Stepwise mutation of an antibody Fv against a DUF4314 domain-containing protein

The target, a DUF4314 domain-containing protein, had the sequence: MKNRHTVVEALRALEGKRVELVEMKDPYTKLKPGTKGTVAFVDDMGTLHVDWDTGSKLGLVHGEDDYRVIK

The starting Fv comprised heavy (HC) and light (LC) variable domains: VH: EVQLVESGAEVVKPGASVKMSCKASGYTFTRYWIHWIKQTPGQGLEWIGAIHPGSGRTSYTQKFKVKATLTSDKSSSTAYMQLSSLTSEDSAVYFCARGHPRSPDIMEYWGQGTSVTVSS VL: DIVMTQSPASLTVSLGQRATISCRASKSFSEDSEDILHWYQQRPGQPPKLLIYLVDSLESGVPARFNGSGSGTDFTLNIHPVEEEDAATYYCQHFYKDLITFGSGTKLEIK

Modelled complex:
């Protein structure tokens, strides 16, 4: 069973990767599905800090928001 | 609850440096960006930069990249700003502010401001 | 770089009337850019206080008489009805990637 520290360490492999938003249920969901960005860093709570191509820095919360890694 | 308490007023000579502090309480210090904002009479508000204490990452407006240095101390939950090579144009009130957890550009909580006066 | 110009620089409004404050961006970044604009109130001797985020969303505890609107390069803060406590300077704030820019400010006085 993975704990939060193990999950966060795995997520940090995404730093520098491109991601695509699939769905975000947060009230701050002005980003549209299909919006793309680059993961700048992952914090200790598992939030992906993303530099979105639209200019936003809205954070992705792993396990709550749906996204995909783009090759 | 959430508080940002800034260090006291400074009167300094031209050419000196000053380091001011922003002590955070009521939340997990390492999870949130801390912004620094300059206010001068008649010029309003200027964003200087921000620091993320948990990662140590910083961002600065081009104008302030040489003038300002942002640091933090996790153990005391305190953010710092050092201004170097002071001139009269650096006389201002300097605010710290905490960013929103999801949208770090939204500055929900502000310190009371630190007044810096550069006098000959 | 972007310049955020507010108009008017100063206005005086009778108690109970409407105050309208404009904030204009000097350029738009792209068709796909998100409108990330916030409004702050600063009463004399106090730090700024967040009023409205993301153009039109009221911050918790902010009265419904504050209303934000706009898109693209043109944004508006409306205060109706104006009350004594609204005497303050109002700033817009634009955000795009790493660029945070405050507007020039609008001083509101009540007569």
């Amino acid at each position: 069973m993975k704990n939060r520290h193990t999950v966060v360490e795995a997520l940090r492999a995404l730093e520098g990767k491109r991601v695509e938003l699939v769905e975000m249920k947060d009230p701050y969901t002005k980003l549209k599905p299909g919006t793309k960005g680059t993961v700048a860093f992952v914090d200790d709570m598992g939030t992906l800090h993303v530099d979105w191509d639209t200019g936003s820095k809205l954070g992705l919360v792993h396990g709550e928001d749906d996204y995909r890694v783009i090759k | 609850e959430v508080q940002l308490v800034e260090s006291g007023a400074e009167v300094v000579k031209p050419g000196a440096s000053v380091k001011m502090s922003c002590k955070a309480s009521g939340y997990t210090f390492t999870r949130y960006w801390i912004h620094w904002i300059k206010q001068t009479p008649g010029q309003g508000l200027e964003w200087i930069g921000a620091i993320h204490p948990g990662s140590g990452r910083t961002s600065y407006t081009q104008k302030f990249k040489v003038k300002a240095t942002l640091t933090s101390d996790k153990s005391s939950s305190t953010a710092y700003m050092q201004l170097s090579s002071l001139t009269s144009e650096d006389s201002a009130v300097y605010f710290c502010a905490r960013g929103h957890p999801r949208s770090p550009d939204i500055m929900e909580y502000w310190g009371q401001g630190t007044s810096v006066t550069v006098s000959s | 770089d972007i310049v955020m110009t507010q108009s008017p620089a100063s206005l005086t409004v009778s108690l109970g009337q409407r105050a309208t404050i404009s904030c204009r961006a000097s350029k738009s970044f792209s068709e796909d850019s998100e409108d990330i604009l916030h409004w702050y109130q600063q009463r004399p001797g106090q730090p700024p206080k967040l009023l409205i985020y993301l153009v039109d969303s009221l911050e918790s505890g902010v009265p419904a008489r504050f209303n934000g609107s706009g898109s693209g390069t043109d944004f508006t803060l409306n205060i109706h009805p104006v009350e004594e406590e609204d005497a303050a300077t109002y700033y817009c704030q634009h955000f795009y990637k790493d660029l945070i820019t405050f507007g020039s400010g609008t001083k509101l006085e009540i007569k």

The site combined strand residues, including A40, F41, D43 and H49, with loops bearing D26 to K30, M45 and T54 to D65. In the starting design, CDR-H2 and HC W33 gathered around target F41, CDR-H3 reached Y28, K57 and G59, and the light chain met Y28, K30 and the stretch from T54 to K57. Residues are numbered sequentially along each chain rather than by an antibody scheme, and those without an HC or LC label belong to the target. All structures and binding outcomes described here were computed, and none came from an assay.

The first step, HC S55->N + HC H100->D, gave a predicted loss. HC S55 in CDR-H2 had rested against F41, and HC H100 in CDR-H3 against Y28. The variant could not be placed on the target with confidence, so its contacts could not be read, nor the loss assigned to either mutation. The starting design remained the running best.

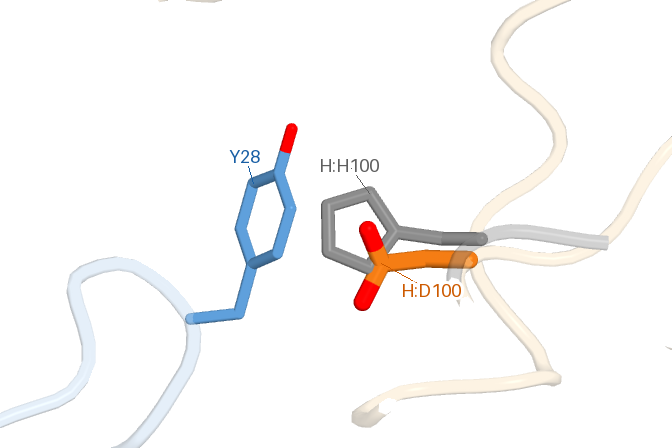
HC H100->D beside target Y28, with the old side chain in gray, the new one in orange and the target in blue, as in all the close-ups. The close-ups each come from a single predicted structure, whose polar contacts are dashed; the text counts only contacts that most of the models share.

The second step, HC P101->F, produced a predicted gain. The proline in CDR-H3 had made no consistent contact with the target, whereas the phenylalanine lay against V61. Covering this aliphatic side chain with a large nonpolar ring was the likely benefit, although removing a proline may also have let the loop settle differently. The mutation was carried forward.

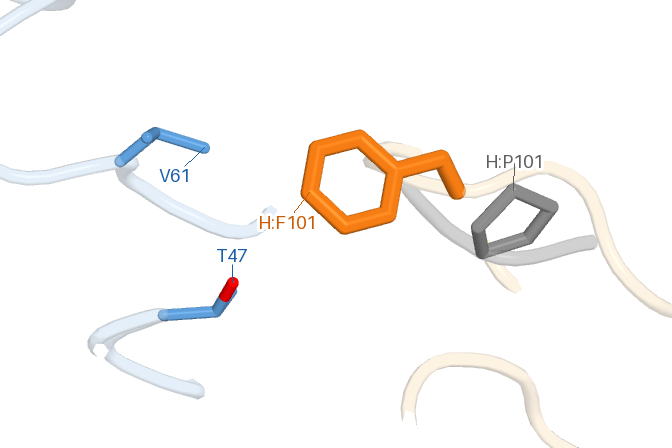
HC P101->F with target T47 and V61.

In the third step, HC I106->L + LC S57->D left predicted binding essentially unchanged. The leucine in CDR-H3 lay against Y28 as the isoleucine had. In CDR-L2, the serine had only grazed K30, and the aspartate formed a salt bridge with it. Because LC D56 already paired with that lysine, another carboxylate may have had little to add. Neither mutation was kept.

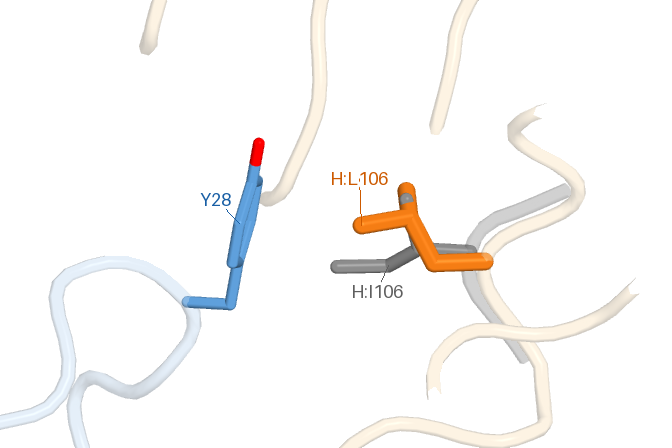
HC I106->L with target Y28.

LC Y53->Q, the fourth step, was likewise neutral in the prediction. Glutamine at this framework position still contacted Y28, suggesting that an aromatic partner was not required there. The salt bridge between HC R102 and D26 disappeared without an evident net cost. The running best stayed as it was.

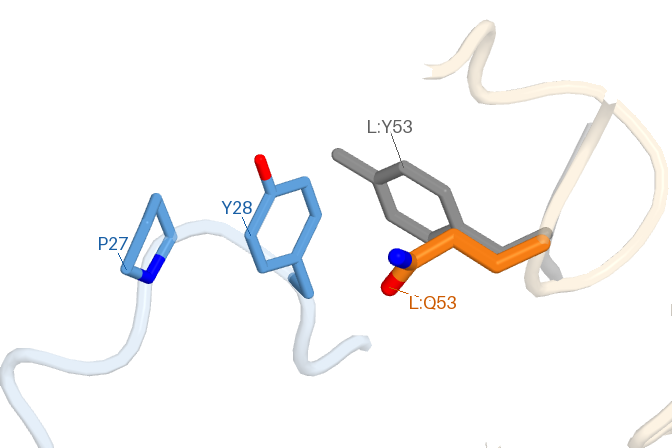
LC Y53->Q with target P27 and Y28.

The fifth step combined HC R31->M + HC H52->K and led to a predicted loss. Methionine preserved the CDR-H1 contact with M45. In CDR-H2, the histidine had lain against F41, D43 and H49; the lysine still touched F41, while forming a salt bridge with D43 and a hydrogen bond to H49. These new polar bonds may not have repaid the cost of desolvating and ordering a flexible charged side chain, but the two mutations were not separated. Both were discarded.

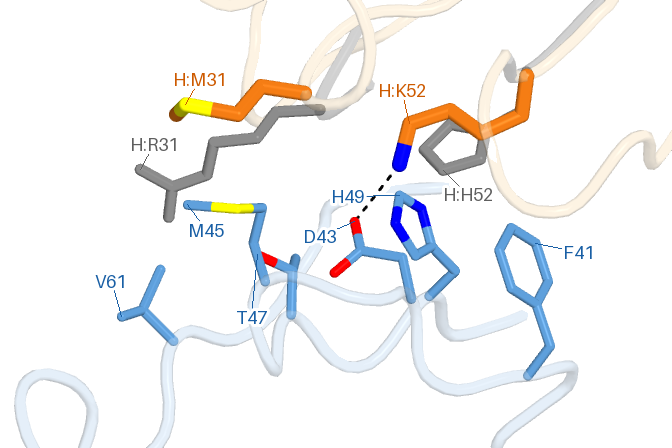
HC H52->K + HC R31->M with target F41, D43, M45, T47, H49 and V61.

With HC R31->G + HC P104->F, the sixth step yielded a predicted gain. Glycine gave up the arginine's packing on M45 and only brushed D43 and M45. Phenylalanine in CDR-H3 took over the proline's contact with K57, and LC F95 additionally came against S56. An aromatic ring can suit both the long aliphatic stem and the charged tip of a lysine, which offered one explanation, though neither mutation was tested alone. The pair entered the running best.

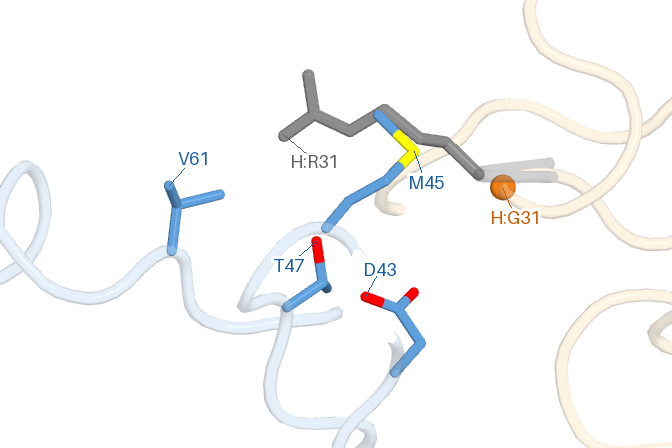
HC R31->G with target D43, M45, T47 and V61.

The seventh step, LC E34->R + LC S57->Y, brought a large predicted loss. LC E34 in CDR-L1 had made a backbone-to-backbone hydrogen bond with T54, but the arginine held no lasting contact. The tyrosine, much like the serine before it, only skimmed K30, along with P27. LC S33 gained a hydrogen bond to the T54 backbone, while HC F101 lost V61. Changes on both chains suggested a shifted pose, perhaps driven by the charge reversal near a lysine-bearing surface, and the variant was dropped.

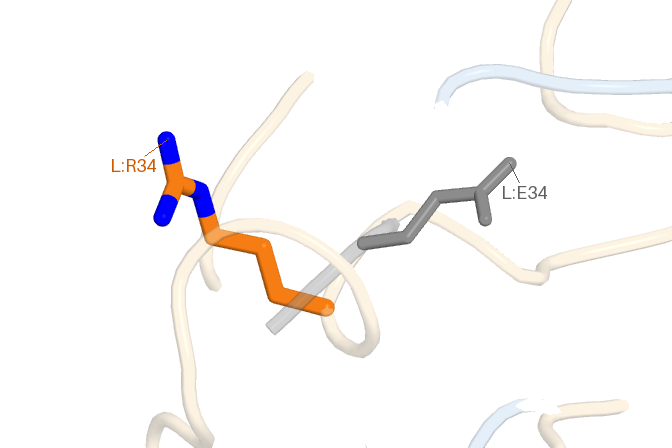
LC E34->R, with the old binder laid onto the new pose and no target residue near enough to be drawn.

The eighth step applied LC Y53->Q to the updated running best and made no appreciable difference to predicted binding. Glutamine again maintained the contact with Y28, and HC R102 again lost its salt bridge with D26. This time HC H100 also left Y28, so neither interaction appeared essential. The tyrosine was retained.

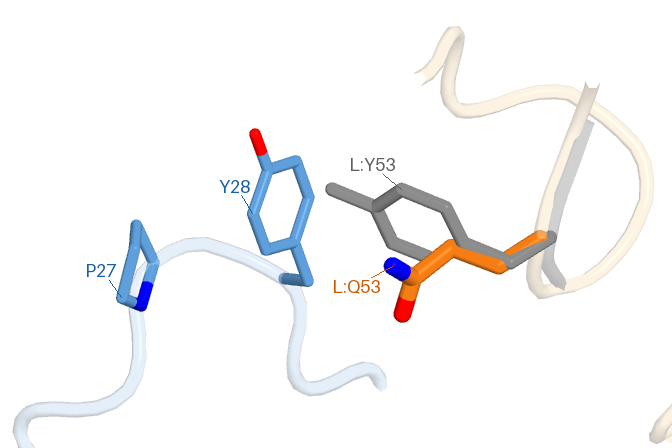
LC Y53->Q in the updated design, with target P27 and Y28.

For the ninth step, HC R57->F + HC F104->D, the result was a large predicted loss. Phenylalanine in CDR-H2 still met F41 but could not supply the arginine's hydrogen bond to the A40 backbone. The aspartate made only glancing contact with H49 and K57, forming no salt bridge in place of the ring's packing. LC D98 also came close to the like-charged D51. Any of these changes could have contributed, and neither mutation was adopted.

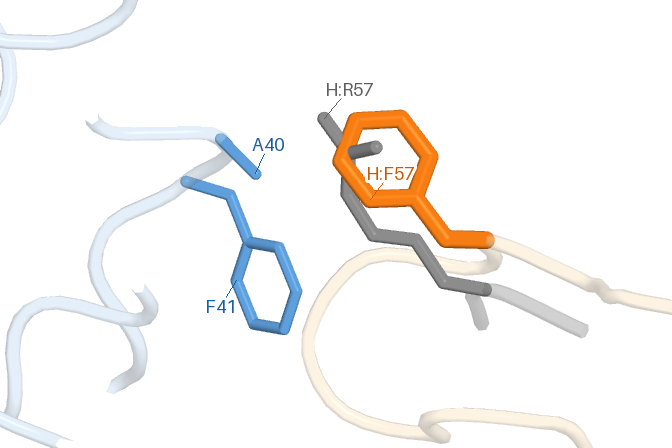
HC R57->F with target A40 and F41.

HC R102->I, made alone in the tenth step, caused a predicted loss. This CDR-H3 arginine had packed against D26 and V61 and formed salt bridges with D26, E64 and D65. Isoleucine kept the backbone-to-backbone hydrogen bond with G59 and contacted D26, L58 and G59, while HC F101 picked up M45. Nonpolar contact apparently could not replace a positive charge within this acidic cluster, and the arginine stayed.

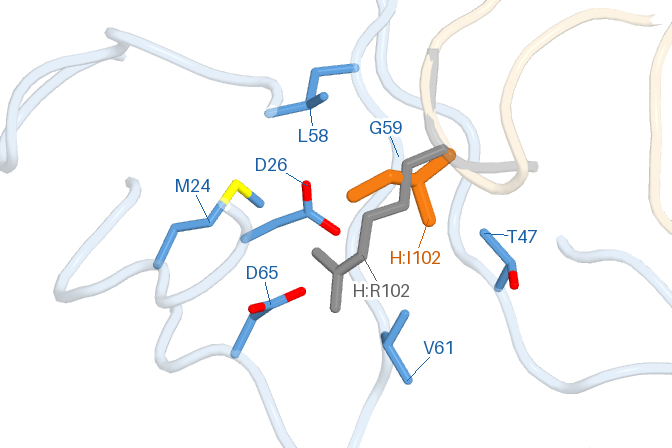
HC R102->I with target M24, D26, T47, L58, G59, V61 and D65.

In the eleventh step, HC R57->N + LC S33->L registered a predicted loss. Asparagine remained against F41 but, like phenylalanine earlier, lacked the hydrogen bond to A40. Leucine in CDR-L1 turned a marginal touch on T54 into fuller packing. Elsewhere, HC K74 gained a salt bridge with D44 and LC K97 stopped packing on G55. The missing A40 bond was a plausible cause, although HC R57 was never changed in isolation. The pair was set aside.

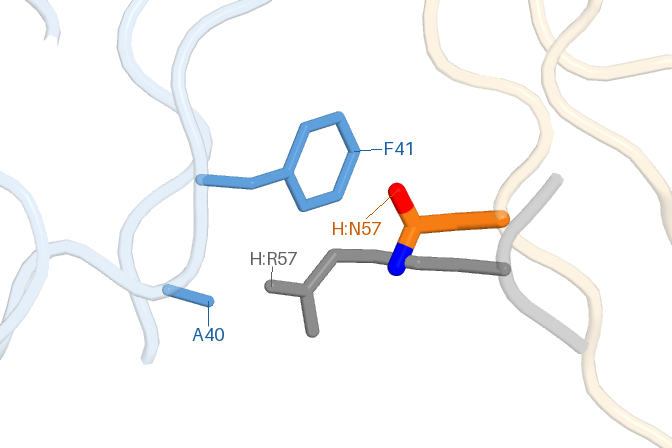
HC R57->N with target A40 and F41.

A large predicted loss followed HC G31->S + HC S103->R in the twelfth step. Serine restored packing on M45. The arginine in CDR-H3 lay against L58, which HC S103 had scarcely reached, and hydrogen-bonded to the Y28 backbone. LC E34 exchanged its backbone bond with T54 for contact and a hydrogen bond with K30, LC D98 packed against K57, and HC H52 lost D43. The bulky arginine may have forced this rearrangement, in which new contacts displaced established ones. The running best was unchanged.

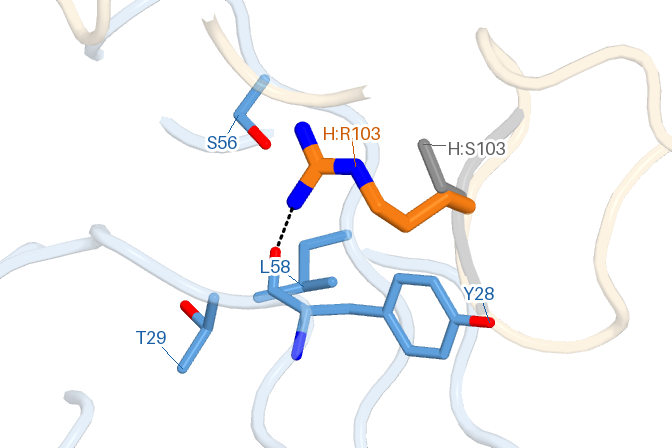
HC S103->R with target Y28, T29, S56 and L58.

The thirteenth step, HC R102->Y + HC F104->D, incurred a large predicted loss. It removed both the charge that had paired with D26, E64 and D65 and the ring that had covered K57. No reliable pose emerged, so the new contacts were unknown. The result agreed with the earlier losses involving these positions, and both mutations were rejected.

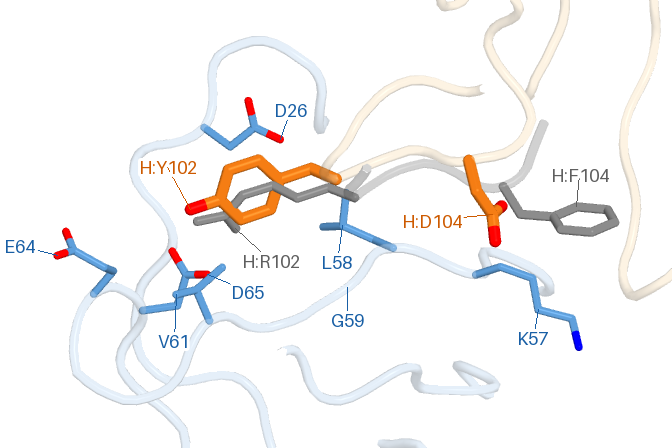
HC R102->Y + HC F104->D with target D26, K57, L58, G59, V61, E64 and D65.

LC S33->A + LC F95->S gave a predicted gain in the fourteenth step. Alanine stayed at the fringe of T54, as serine had. In CDR-L3, the phenylalanine had lain against S56 and K57, and the smaller serine made no persistent contact. Meanwhile, HC H100 gained a hydrogen bond to Y28 and LC D98 packed against K57. Removing the ring may have relieved crowding around K57, though the contribution of the alanine was unresolved. Both mutations were carried forward.

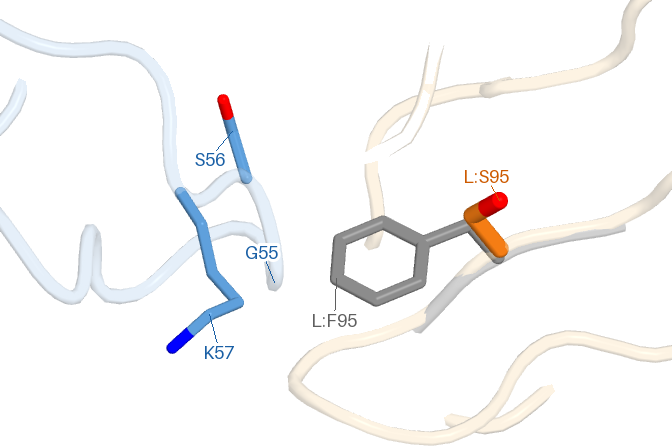
LC F95->S with target G55, S56 and K57.

The fifteenth step, HC H100->R, returned a predicted gain and became the running best. The histidine had packed against and hydrogen-bonded to Y28, whereas the arginine had no stable contact with the target. A hydrogen bond from LC E59 to Y28 was also lost. The contacts did not explain the gain; longer-range attraction to the target's acidic residues or an effect on loop shape remained conjecture.

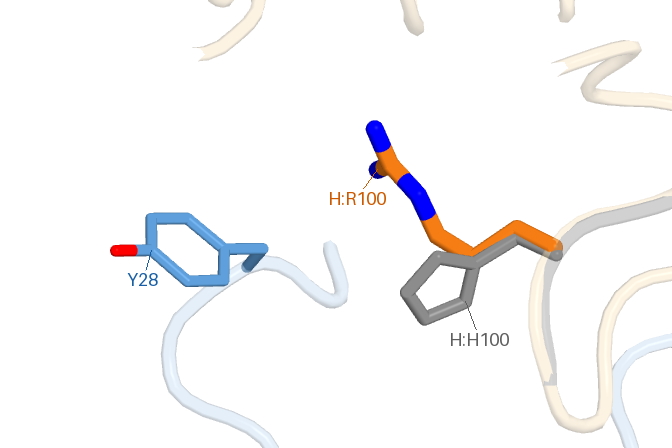
HC H100->R with target Y28.

The best design overall carried HC R31->G + HC H100->R + HC P101->F + HC P104->F + LC S33->A + LC F95->S. It showed a large predicted gain over the start, with a confidently modelled interface, and its sequence was: VH: EVQLVESGAEVVKPGASVKMSCKASGYTFTGYWIHWIKQTPGQGLEWIGAIHPGSGRTSYTQKFKVKATLTSDKSSSTAYMQLSSLTSEDSAVYFCARGRFRSFDIMEYWGQGTSVTVSS VL: DIVMTQSPASLTVSLGQRATISCRASKSFSEDAEDILHWYQQRPGQPPKLLIYLVDSLESGVPARFNGSGSGTDFTLNIHPVEEEDAATYYCQHSYKDLITFGSGTKLEIK

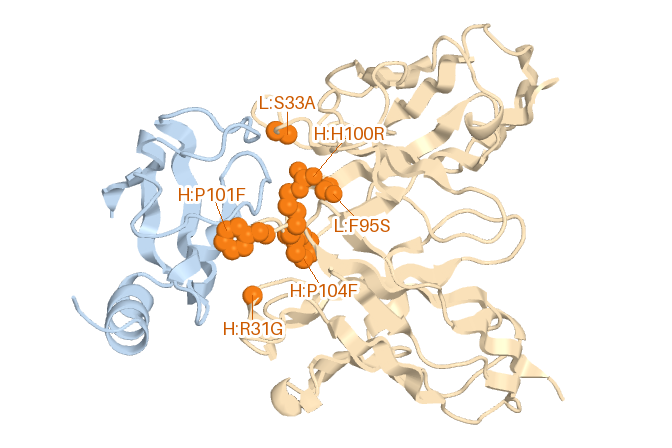
The whole final complex, with the target in pale blue, the binder in pale orange and side chains that differ from the start as orange spheres.

Taken together, the predictions favored an interface centred on CDR-H3. The clearest preferences were for a large nonpolar ring at HC 101 against V61, and for arginine at HC 102, which in the final model bonded to the G59 backbone and paired with D65. Arginine was also preferred to histidine at HC 100, for reasons that remained unclear. Evidence from paired mutations supported an aromatic residue at HC 104 against K57, arginine at HC 57 reaching the A40 backbone, and small side chains at HC 31, HC 103, LC 33 and LC 95. Around these, HC W33, HC H52 and HC S55 enclosed F41, LC D56 and LC D98 paired with K30 and K57, and the backbones of LC E34 and LC K97 bonded to T54 and G55. The contacts with Y28 appeared comparatively tolerant of change.

The predictions argued against removing the charge at HC 102 and, less directly, against aspartate at HC 100 or HC 104, lysine at HC 52, and arginine at HC 103 or LC 34. Added salt bridges and hydrogen bonds did not in themselves bring a predicted gain. The favored designs covered V61 and K57 with aromatic rings while preserving the existing backbone hydrogen bonds and the charge pairing with K30, K57 and D65.